# Remodelling a nanobody interface against a DUF2283 protein

The target is a DUF2283 domain-containing protein from Pseudomonadaceae: MEIAIEHHGLRLTLEVYSEDGVDLFTFAGAESIDAPYDVREVGKLLERDAFEIERLGHEELDRVRSINRFDFEESRAA

The starting binder is a nanobody (VHH) of 120 residues: QVQLQESGGGLVQAGGSLRLSCAASGSISNIFGMDWDRQAPGKQRELVATINNNGYTNYADSVKGRFTISRDNAKNTVYLQMNSLKPEDTAVYYCNALVPAGALHLGDYWGQGTQVTVSS

Predicted starting complex, target first:
């Protein structure tokens, strides 16, 4: 499962996997929202902001899971 | 596992041109970006040029307007076209590939390097 977050003008793609009941993230790619990016600066950003990127990843994952659960229940109720 | 093979180095007169190639093989589908670095004797390795998957390029100030990085995705190869070469461009040129390495990390794969020598 992949999710995307926005951080410092980049759209970061994260691969989601679960290990021992914990959701974890692997960096899978980046795209610029507004301006070009230098690939080495992305590596530095990932290291510098790892805690914030993980926090944003968990928020986005929870949001996606809540939407999917709601859509499933609506479909069944119909 | 990514393997990188540089070629195209050699001896050239000042004002001349060379084209370096870096062919990538192995587990190459995840390459995030590729670079050319160089290291002259007694100096630190420096970034020369970089290219990302979207085609964005960037250059060291010392080579802007003279060097061009490009990429052939079908061949998994990057090139460095070096024009108007100067003796101060003399160095070993290294190719580098940046690859997602698990969690929030990028890993580096390096080639063996190719010597470029510019005589006056």
């Amino acid at each position: 499962m992949e999710i995307a977050i926005e951080h410092h003008g980049l759209r970061l793609t994260l691969e989601v996997y679960s290990e021992d009941g914990v959701d974890l993230f692997t960096f899978a790619g980046a795209e610029s929202i507004d301006a070009p990016y230098d690939v080495r600066e992305v590596g530095k950003l990932l290291e510098r902001d790892a805690f914030e990127i993980e926090r944003l990843g968990h928020e986005e994952l929870d949001r996606v899971r809540s939407i999917n659960r709601f859509d499933f229940e609506e479909s069944r109720a119909a | 596992q990514v393997q990188l093979q540089e070629s195209g180095g050699g001896l050239v007169q000042a004002g001349g041109s060379l084209r370096l190639s870096c062919a990538a093989s192995g587990s190459i589908s995840n390459i995030f970006g590729m670079d050319w670095d160089r290291q002259a004797p007694g100096k630190q390795r420096e970034l020369v040029a970089t290219i990302n998957n979207n085609g964005y390029t960037n250059y060291a100030d010392s080579v802007k307007g003279r060097f061009t990085i490009s990429r052939d995705n079908a061949k998994n190869t990057v090139y460095l076209q070096m024009n108007s070469l100067k003796p101060e461009d003399t160095a070993v040129y290294y190719c580098n590939a940046l690859v997602p390495a698990g969690a929030l990390h990028l890993g580096d794969y390096w080639g063996q390097g190719t010597q470029v020598t510019v005589s006056s």

Numbering runs sequentially along each chain and follows no antibody scheme. The site on the target combines strand residues (L14 and F25 to S32), a loop (P36 to D38) and helical residues (V39, R40, V42, G43, L46, A50, I53 and E54). Much of it is nonpolar, with charged side chains among the hydrophobic ones.

At the start, the binder's CDR1 lies across strand, loop and helix, its CDR2 meets the loop, and its CDR3 touches target F27 and the helical surface. Binder D35 and framework D37 both form salt bridges with target R40.

All structures here, and every gain, loss or neutral effect, are computed rather than measured. Each trial is compared with the parent sequence, meaning the best design up to that point.

## Trial 1: L106F

The CDR3 replacement L106F is predicted to impair binding severely. The leucine rests against target F27, G43 and L46, whereas the phenylalanine variant cannot be placed with confidence. Both side chains are hydrophobic, so the likely difficulty is fitting a broad, rigid ring into this space.

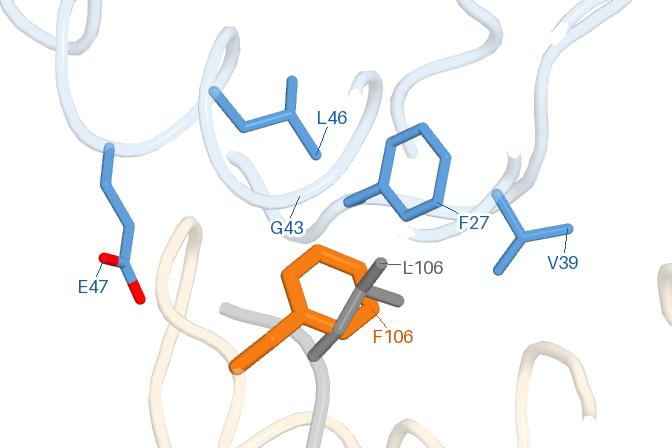
L106F near target F27, G43 and L46, with the old side chain in gray, the new one in orange and target residues in blue. Throughout, dashed lines are the polar contacts of just the one model drawn; the text goes by what most predictions agree on, which may be fewer bonds.

## Trial 2: L104F

With L104F, also in CDR3, predicted affinity falls. The leucine spans target F27 on the strand and the helical residues A50, I53 and E54. No reliable arrangement emerges for the variant, but this surface may likewise suit a branched aliphatic group better than a ring.

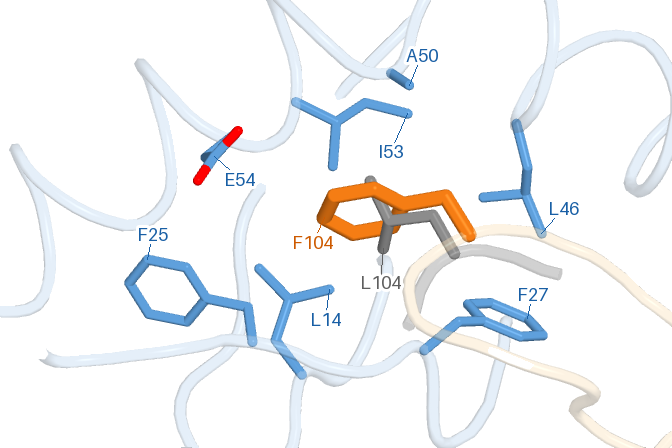
L104F among target F25, F27, A50, I53 and E54.

## Trial 3: Y56S

Y56S in CDR2 is computed to be unfavorable. The tyrosine lies against target P36 and Y37, both natural partners for an aromatic ring. Serine is probably too short to reach them, although the variant's position is too uncertain to show this. Tyrosine stays.

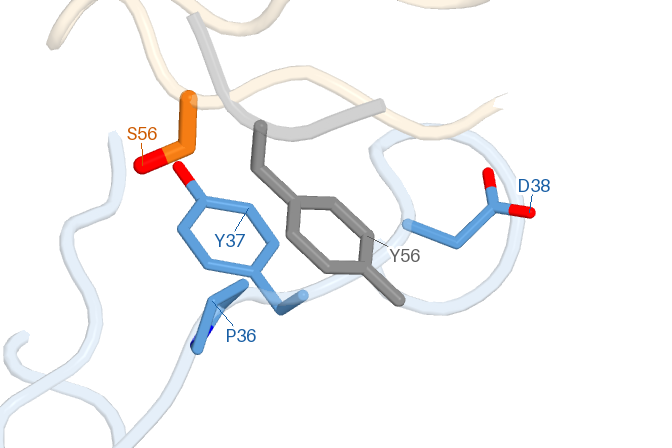
Y56S beside target P36, Y37 and D38.

## Trial 4: N52L

The CDR2 replacement N52L is expected to reduce affinity. The asparagine touches target Y37 and hydrogen-bonds to its backbone. Leucine is similar in size but its side chain cannot make that bond, a plausible cost, though there is no dependable structure to inspect. The starting design remains the parent sequence.

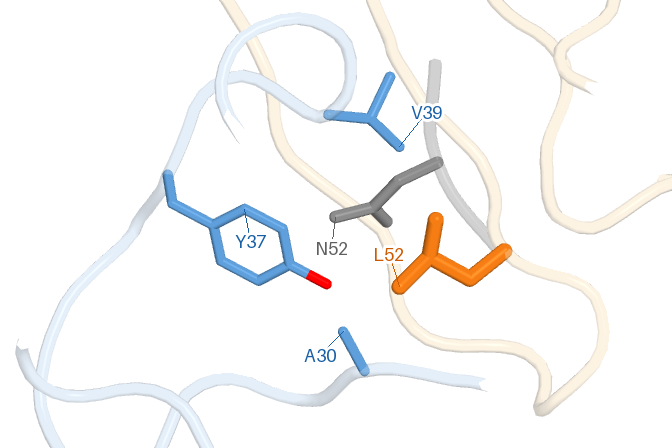
N52L with target A30, Y37 and V39.

## Trial 5: N30W and D35Y

Together, the CDR1 replacements N30W and D35Y are predicted to improve binding, and both enter the parent sequence. Binder N30 has no consistent partner, while the tryptophan covers target F27, A28 and G29 and hydrogen-bonds to the F27 backbone. Small residues like alanine and glycine leave a strand accessible to a flat indole. Binder Y35 still lies against target R40, but without the aspartate's salt bridge.

Elsewhere, binder F32 exchanges target F27 and G29 for L46, and framework L47 meets target R40. Binder L104 gains a backbone hydrogen bond with target F25, as binder A103 loses its own with target F27. Neither replacement can be credited alone.

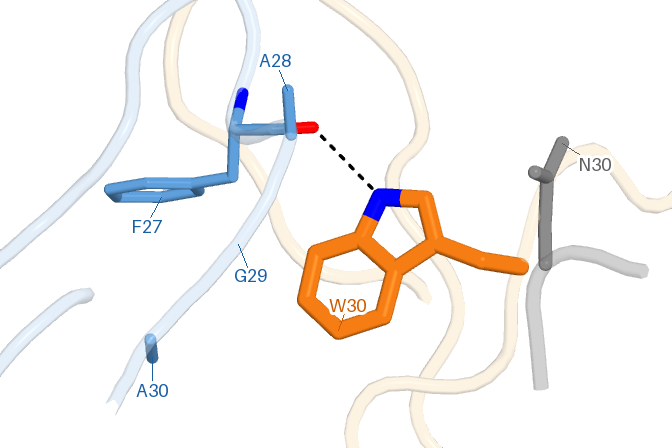
N30W along target F27, A28, G29 and A30.

## Trial 6: F32R

Predicted affinity falls sharply with F32R in CDR1, and the phenylalanine is kept. Its ring sits among target A30, Y37, V39, V42 and L46. The arginine variant finds no convincing placement, presumably because burying a charge in such nonpolar surroundings is costly.

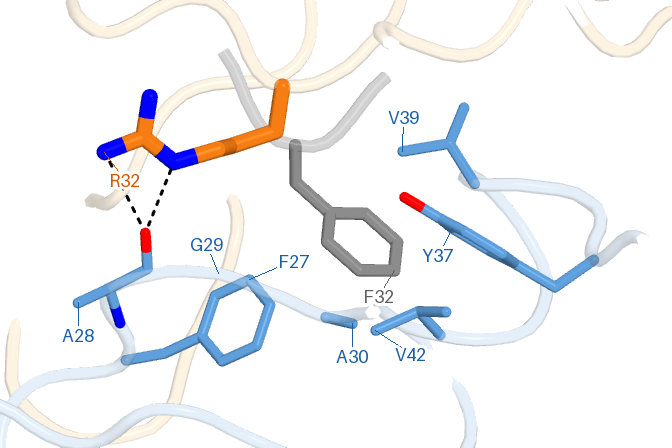
F32R amid target F27, A30, Y37, V39 and V42.

## Trial 7: N52Y

Back in CDR2, N52Y is predicted to impair binding. Tyrosine keeps the hydrogen bond to the target Y37 backbone and adds packing against target P36 and V39. However, binder F32 loses target Y37 and L46, and binder L104 loses its backbone bond to target F25. The ring seems to gain contacts at the expense of others, and asparagine stays.

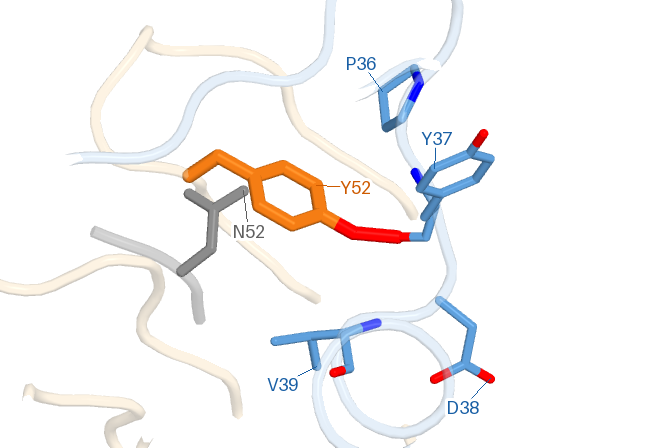
N52Y beside target P36, Y37, D38 and V39.

## Trial 8: G33Y

G33Y in CDR1 is computed to be unfavorable and is dropped. The glycine only grazes target V39, and with tyrosine the complex is poorly defined. Sparse contact need not mean spare room, and a large ring may crowd this position.

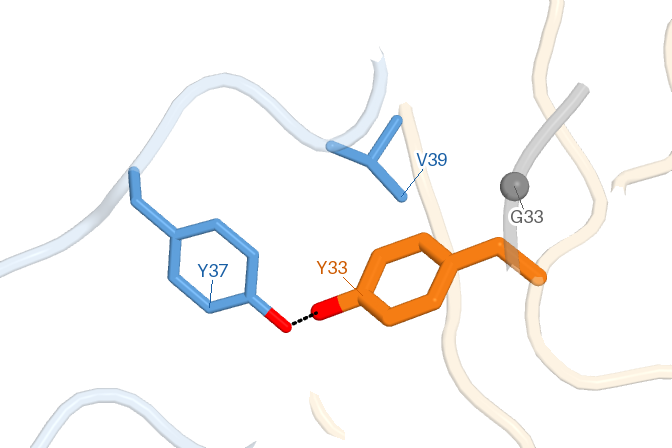
G33Y near target Y37 and V39.

## Trial 9: A103G

The CDR3 replacement A103G is expected to enhance affinity and is carried forward. In the parent sequence, the alanine's backbone hydrogen-bonds with that of target F25; the glycine pairs with target F27 instead.

Binder F32 regains target F27, binder L104 picks up target A50, and binder N52 adds a hydrogen bond to target Y37. In exchange, binder W30 loses packing with target F27 and G29, and binder F32 with target L46. The benefit may come from how the loop settles along the strand.

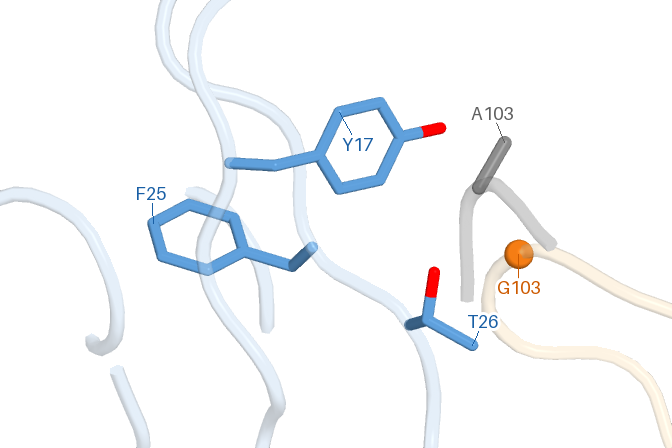
A103G with target Y17, F25 and T26.

## Trial 10: L106S

L106S in CDR3 is computed to be strongly unfavorable, so leucine remains. It now nestles against target F27, V42 and L46, while serine merely brushes target G43 and E47. Binder F32 also loses target V39 and V42. Taken with L106F, this suggests a hydrophobic hollow that needs filling with a side chain of suitable shape.

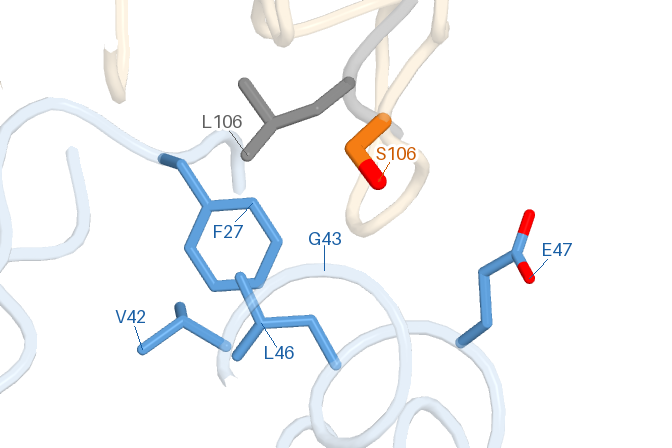
L106S among target F27, V42, G43, L46 and E47.

## Trial 11: Y56Q

With Y56Q in CDR2, predicted affinity rises, giving a new parent sequence. By this stage the tyrosine has no persistent contact. Glutamine reaches target E31, S32 and Y37 and hydrogen-bonds to the S32 backbone.

Its neighbors engage too: binder N52 bonds to the target A30 backbone, binder N54 bonds to target E31, and binder T50 meets target D38. Glutamine may offer a polar reach that serine lacks, although Y56S was tried in an earlier background.

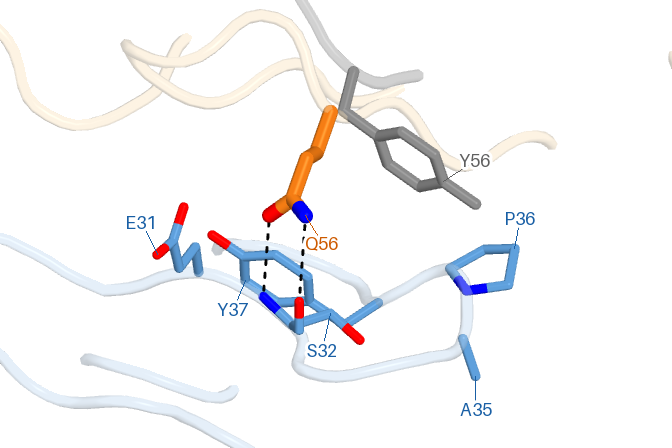
Y56Q beside target E31, S32, P36 and Y37.

## Trial 12: F32Y

F32Y in CDR1 leaves predicted affinity about the same, and phenylalanine is retained. Tyrosine preserves most of the ring's packing and adds hydrogen bonds to target Y37 and the target A30 backbone. These may only repay the cost of stripping water from the hydroxyl and of losing some CDR2 packing, including that of binder Q56 with target S32.

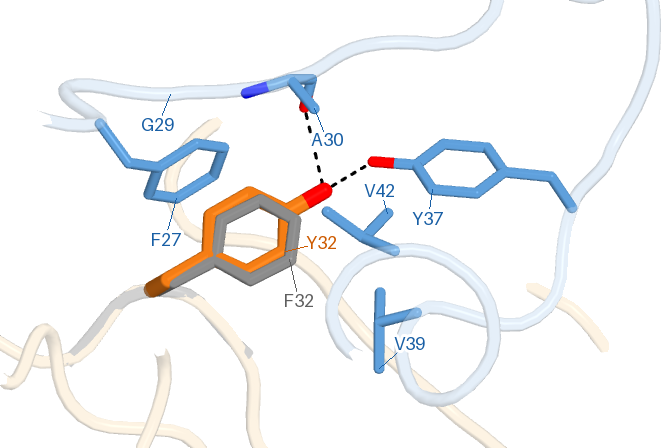
F32Y amid target F27, G29, A30, Y37, V39 and V42.

## Trial 13: T50L

T50L in CDR2 is expected to reduce affinity and is not kept. Either side chain contacts target D38 and V39, but only threonine hydrogen-bonds to the target Y37 backbone. The bonds from binder N52 to target A30 and binder N54 to target E31 also disappear, suggesting that threonine supports a wider polar network.

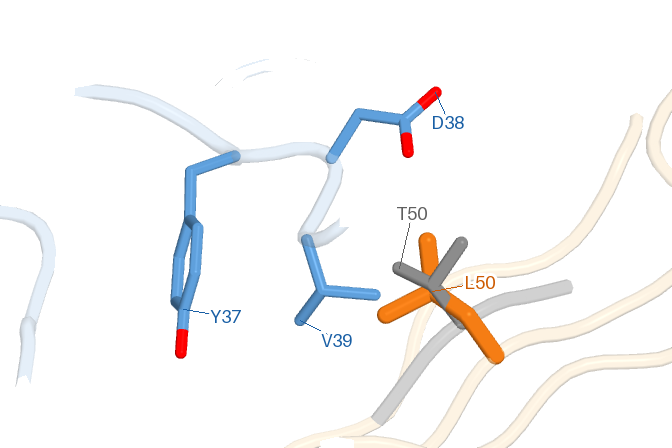
T50L next to target Y37, D38 and V39.

## Trial 14: I51E

The CDR2 replacement I51E is predicted to impair binding, and isoleucine stays. Both residues scarcely reach target V39, so direct contacts do not explain the result. The effect may be indirect, since binder F32, T50 and Q56 lose packing with target Y37, D38 and S32, respectively.

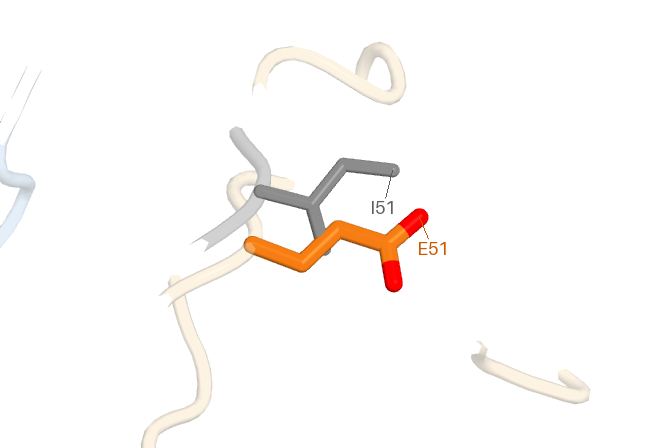
I51E, with no target residue close enough to be drawn.

## Trial 15: W30G

Predicted affinity falls when CDR1 takes the replacement W30G. In the current parent sequence the indole lies over target F27 and A28, whereas glycine makes no lasting contact. Tryptophan appears to supply useful surface and is kept, though this does not separate the original effects of N30W and D35Y.

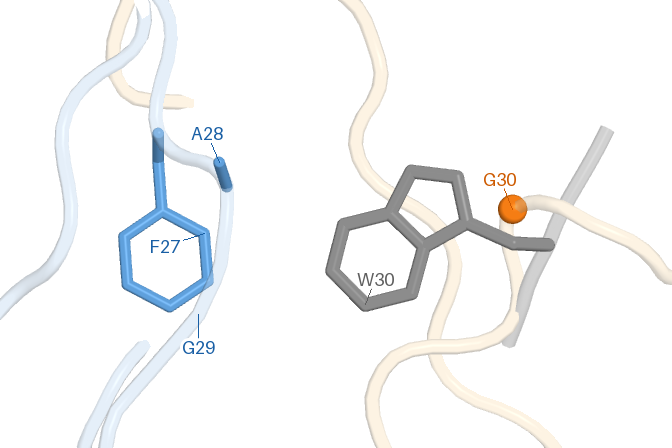
W30G along target F27, A28 and G29.

## Trial 16: G33A

G33A in CDR1 is computed to be roughly neutral, so glycine remains. The new methyl group settles against target V39, but binder F32 and N52 both lose packing with target Y37. Alongside G33Y, this points to room for a small side chain, with little to gain from it.

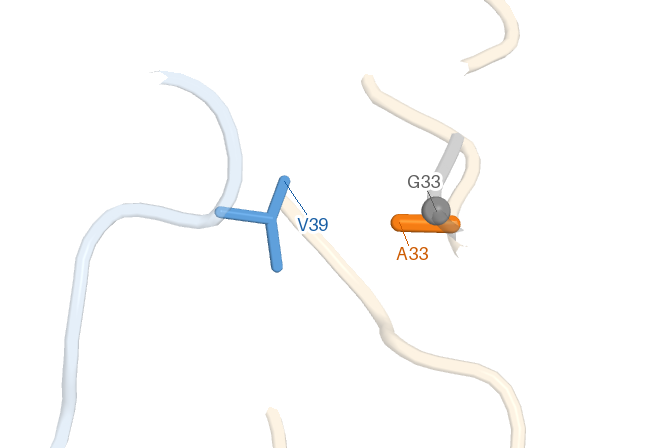
G33A beside target V39.

## Trial 17: G103K

In CDR3, G103K makes little difference to predicted binding and is not adopted. The backbone hydrogen bond with target F27 persists, and the other contacts are unchanged. Because lysine does about as well as glycine, small size or flexibility alone cannot explain the earlier advantage over alanine. The backbone pairing that they share is a likelier reason.

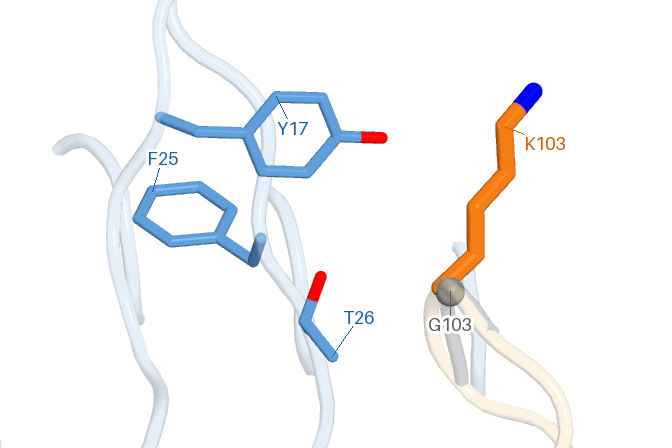
G103K with target Y17, F25 and T26.

## Trial 18: Y35Q

The CDR1 replacement Y35Q is expected to reduce affinity, and tyrosine stays. Glutamine keeps contact with target R40 and adds target V39, while binder D37 forms a salt bridge with that arginine and binder W110 touches it. Yet binder L47 loses target R40, and binder T50 loses target D38 and V39. The ring may organize this packing in a way that the salt bridge does not make up for.

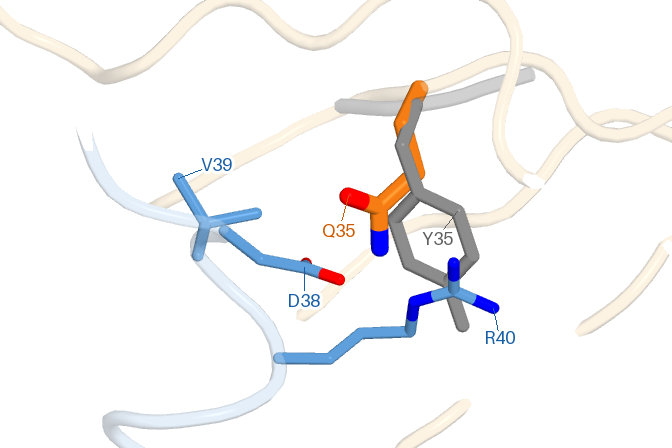
Y35Q near target D38, V39 and R40.

## The resulting design

The best design carries N30W, D35Y, Y56Q and A103G: QVQLQESGGGLVQAGGSLRLSCAASGSISWIFGMYWDRQAPGKQRELVATINNNGQTNYADSVKGRFTISRDNAKNTVYLQMNSLKPEDTAVYYCNALVPAGGLHLGDYWGQGTQVTVSS

It is predicted to bind far better than the starting design, and its modelled interface is of moderate confidence.

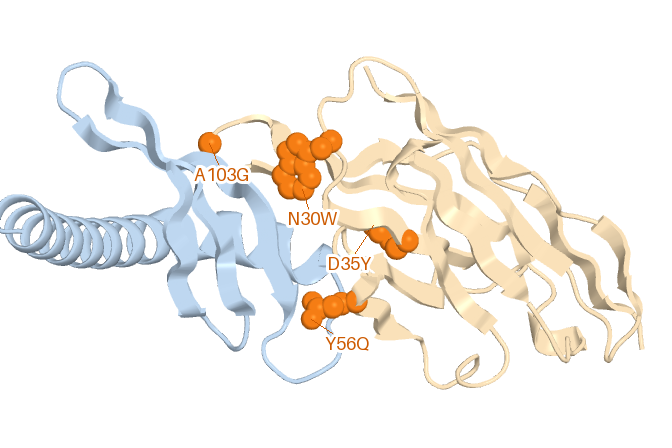
The whole final complex, with the target in pale blue, the binder in pale orange and side chains that differ from the start as orange spheres.

## What this target wants from a binder

The predictions favor a hydrophobic center over target F27 and the adjoining helical surface, supplied by an aromatic ring at binder position 32 (phenylalanine or tyrosine) and leucines at 104 and 106. Around it, they favor binder W30 over the target strand and binder Y35 against target R40. At binder position 103, backbone pairing with target F27 seems to matter more than side-chain size, with glycine and lysine faring alike.

In CDR2, the predictions favor neutral polar side chains. Binder T50, N52, N54 and Q56 form hydrogen bonds with target A30 to S32 and Y37, largely through the target's backbone.

The largest computed penalties come from arginine at binder position 32 and from serine or phenylalanine at 106. The predictions also argue against aromatic rings at binder positions 33, 52 and 104, leucine in place of the hydrogen-bonding residues at 50 and 52, glutamate at 51, serine at 56, and removing the rings at 30 and 35. Added contacts at one position are no guarantee of higher predicted affinity, since they often come with losses elsewhere in the interface.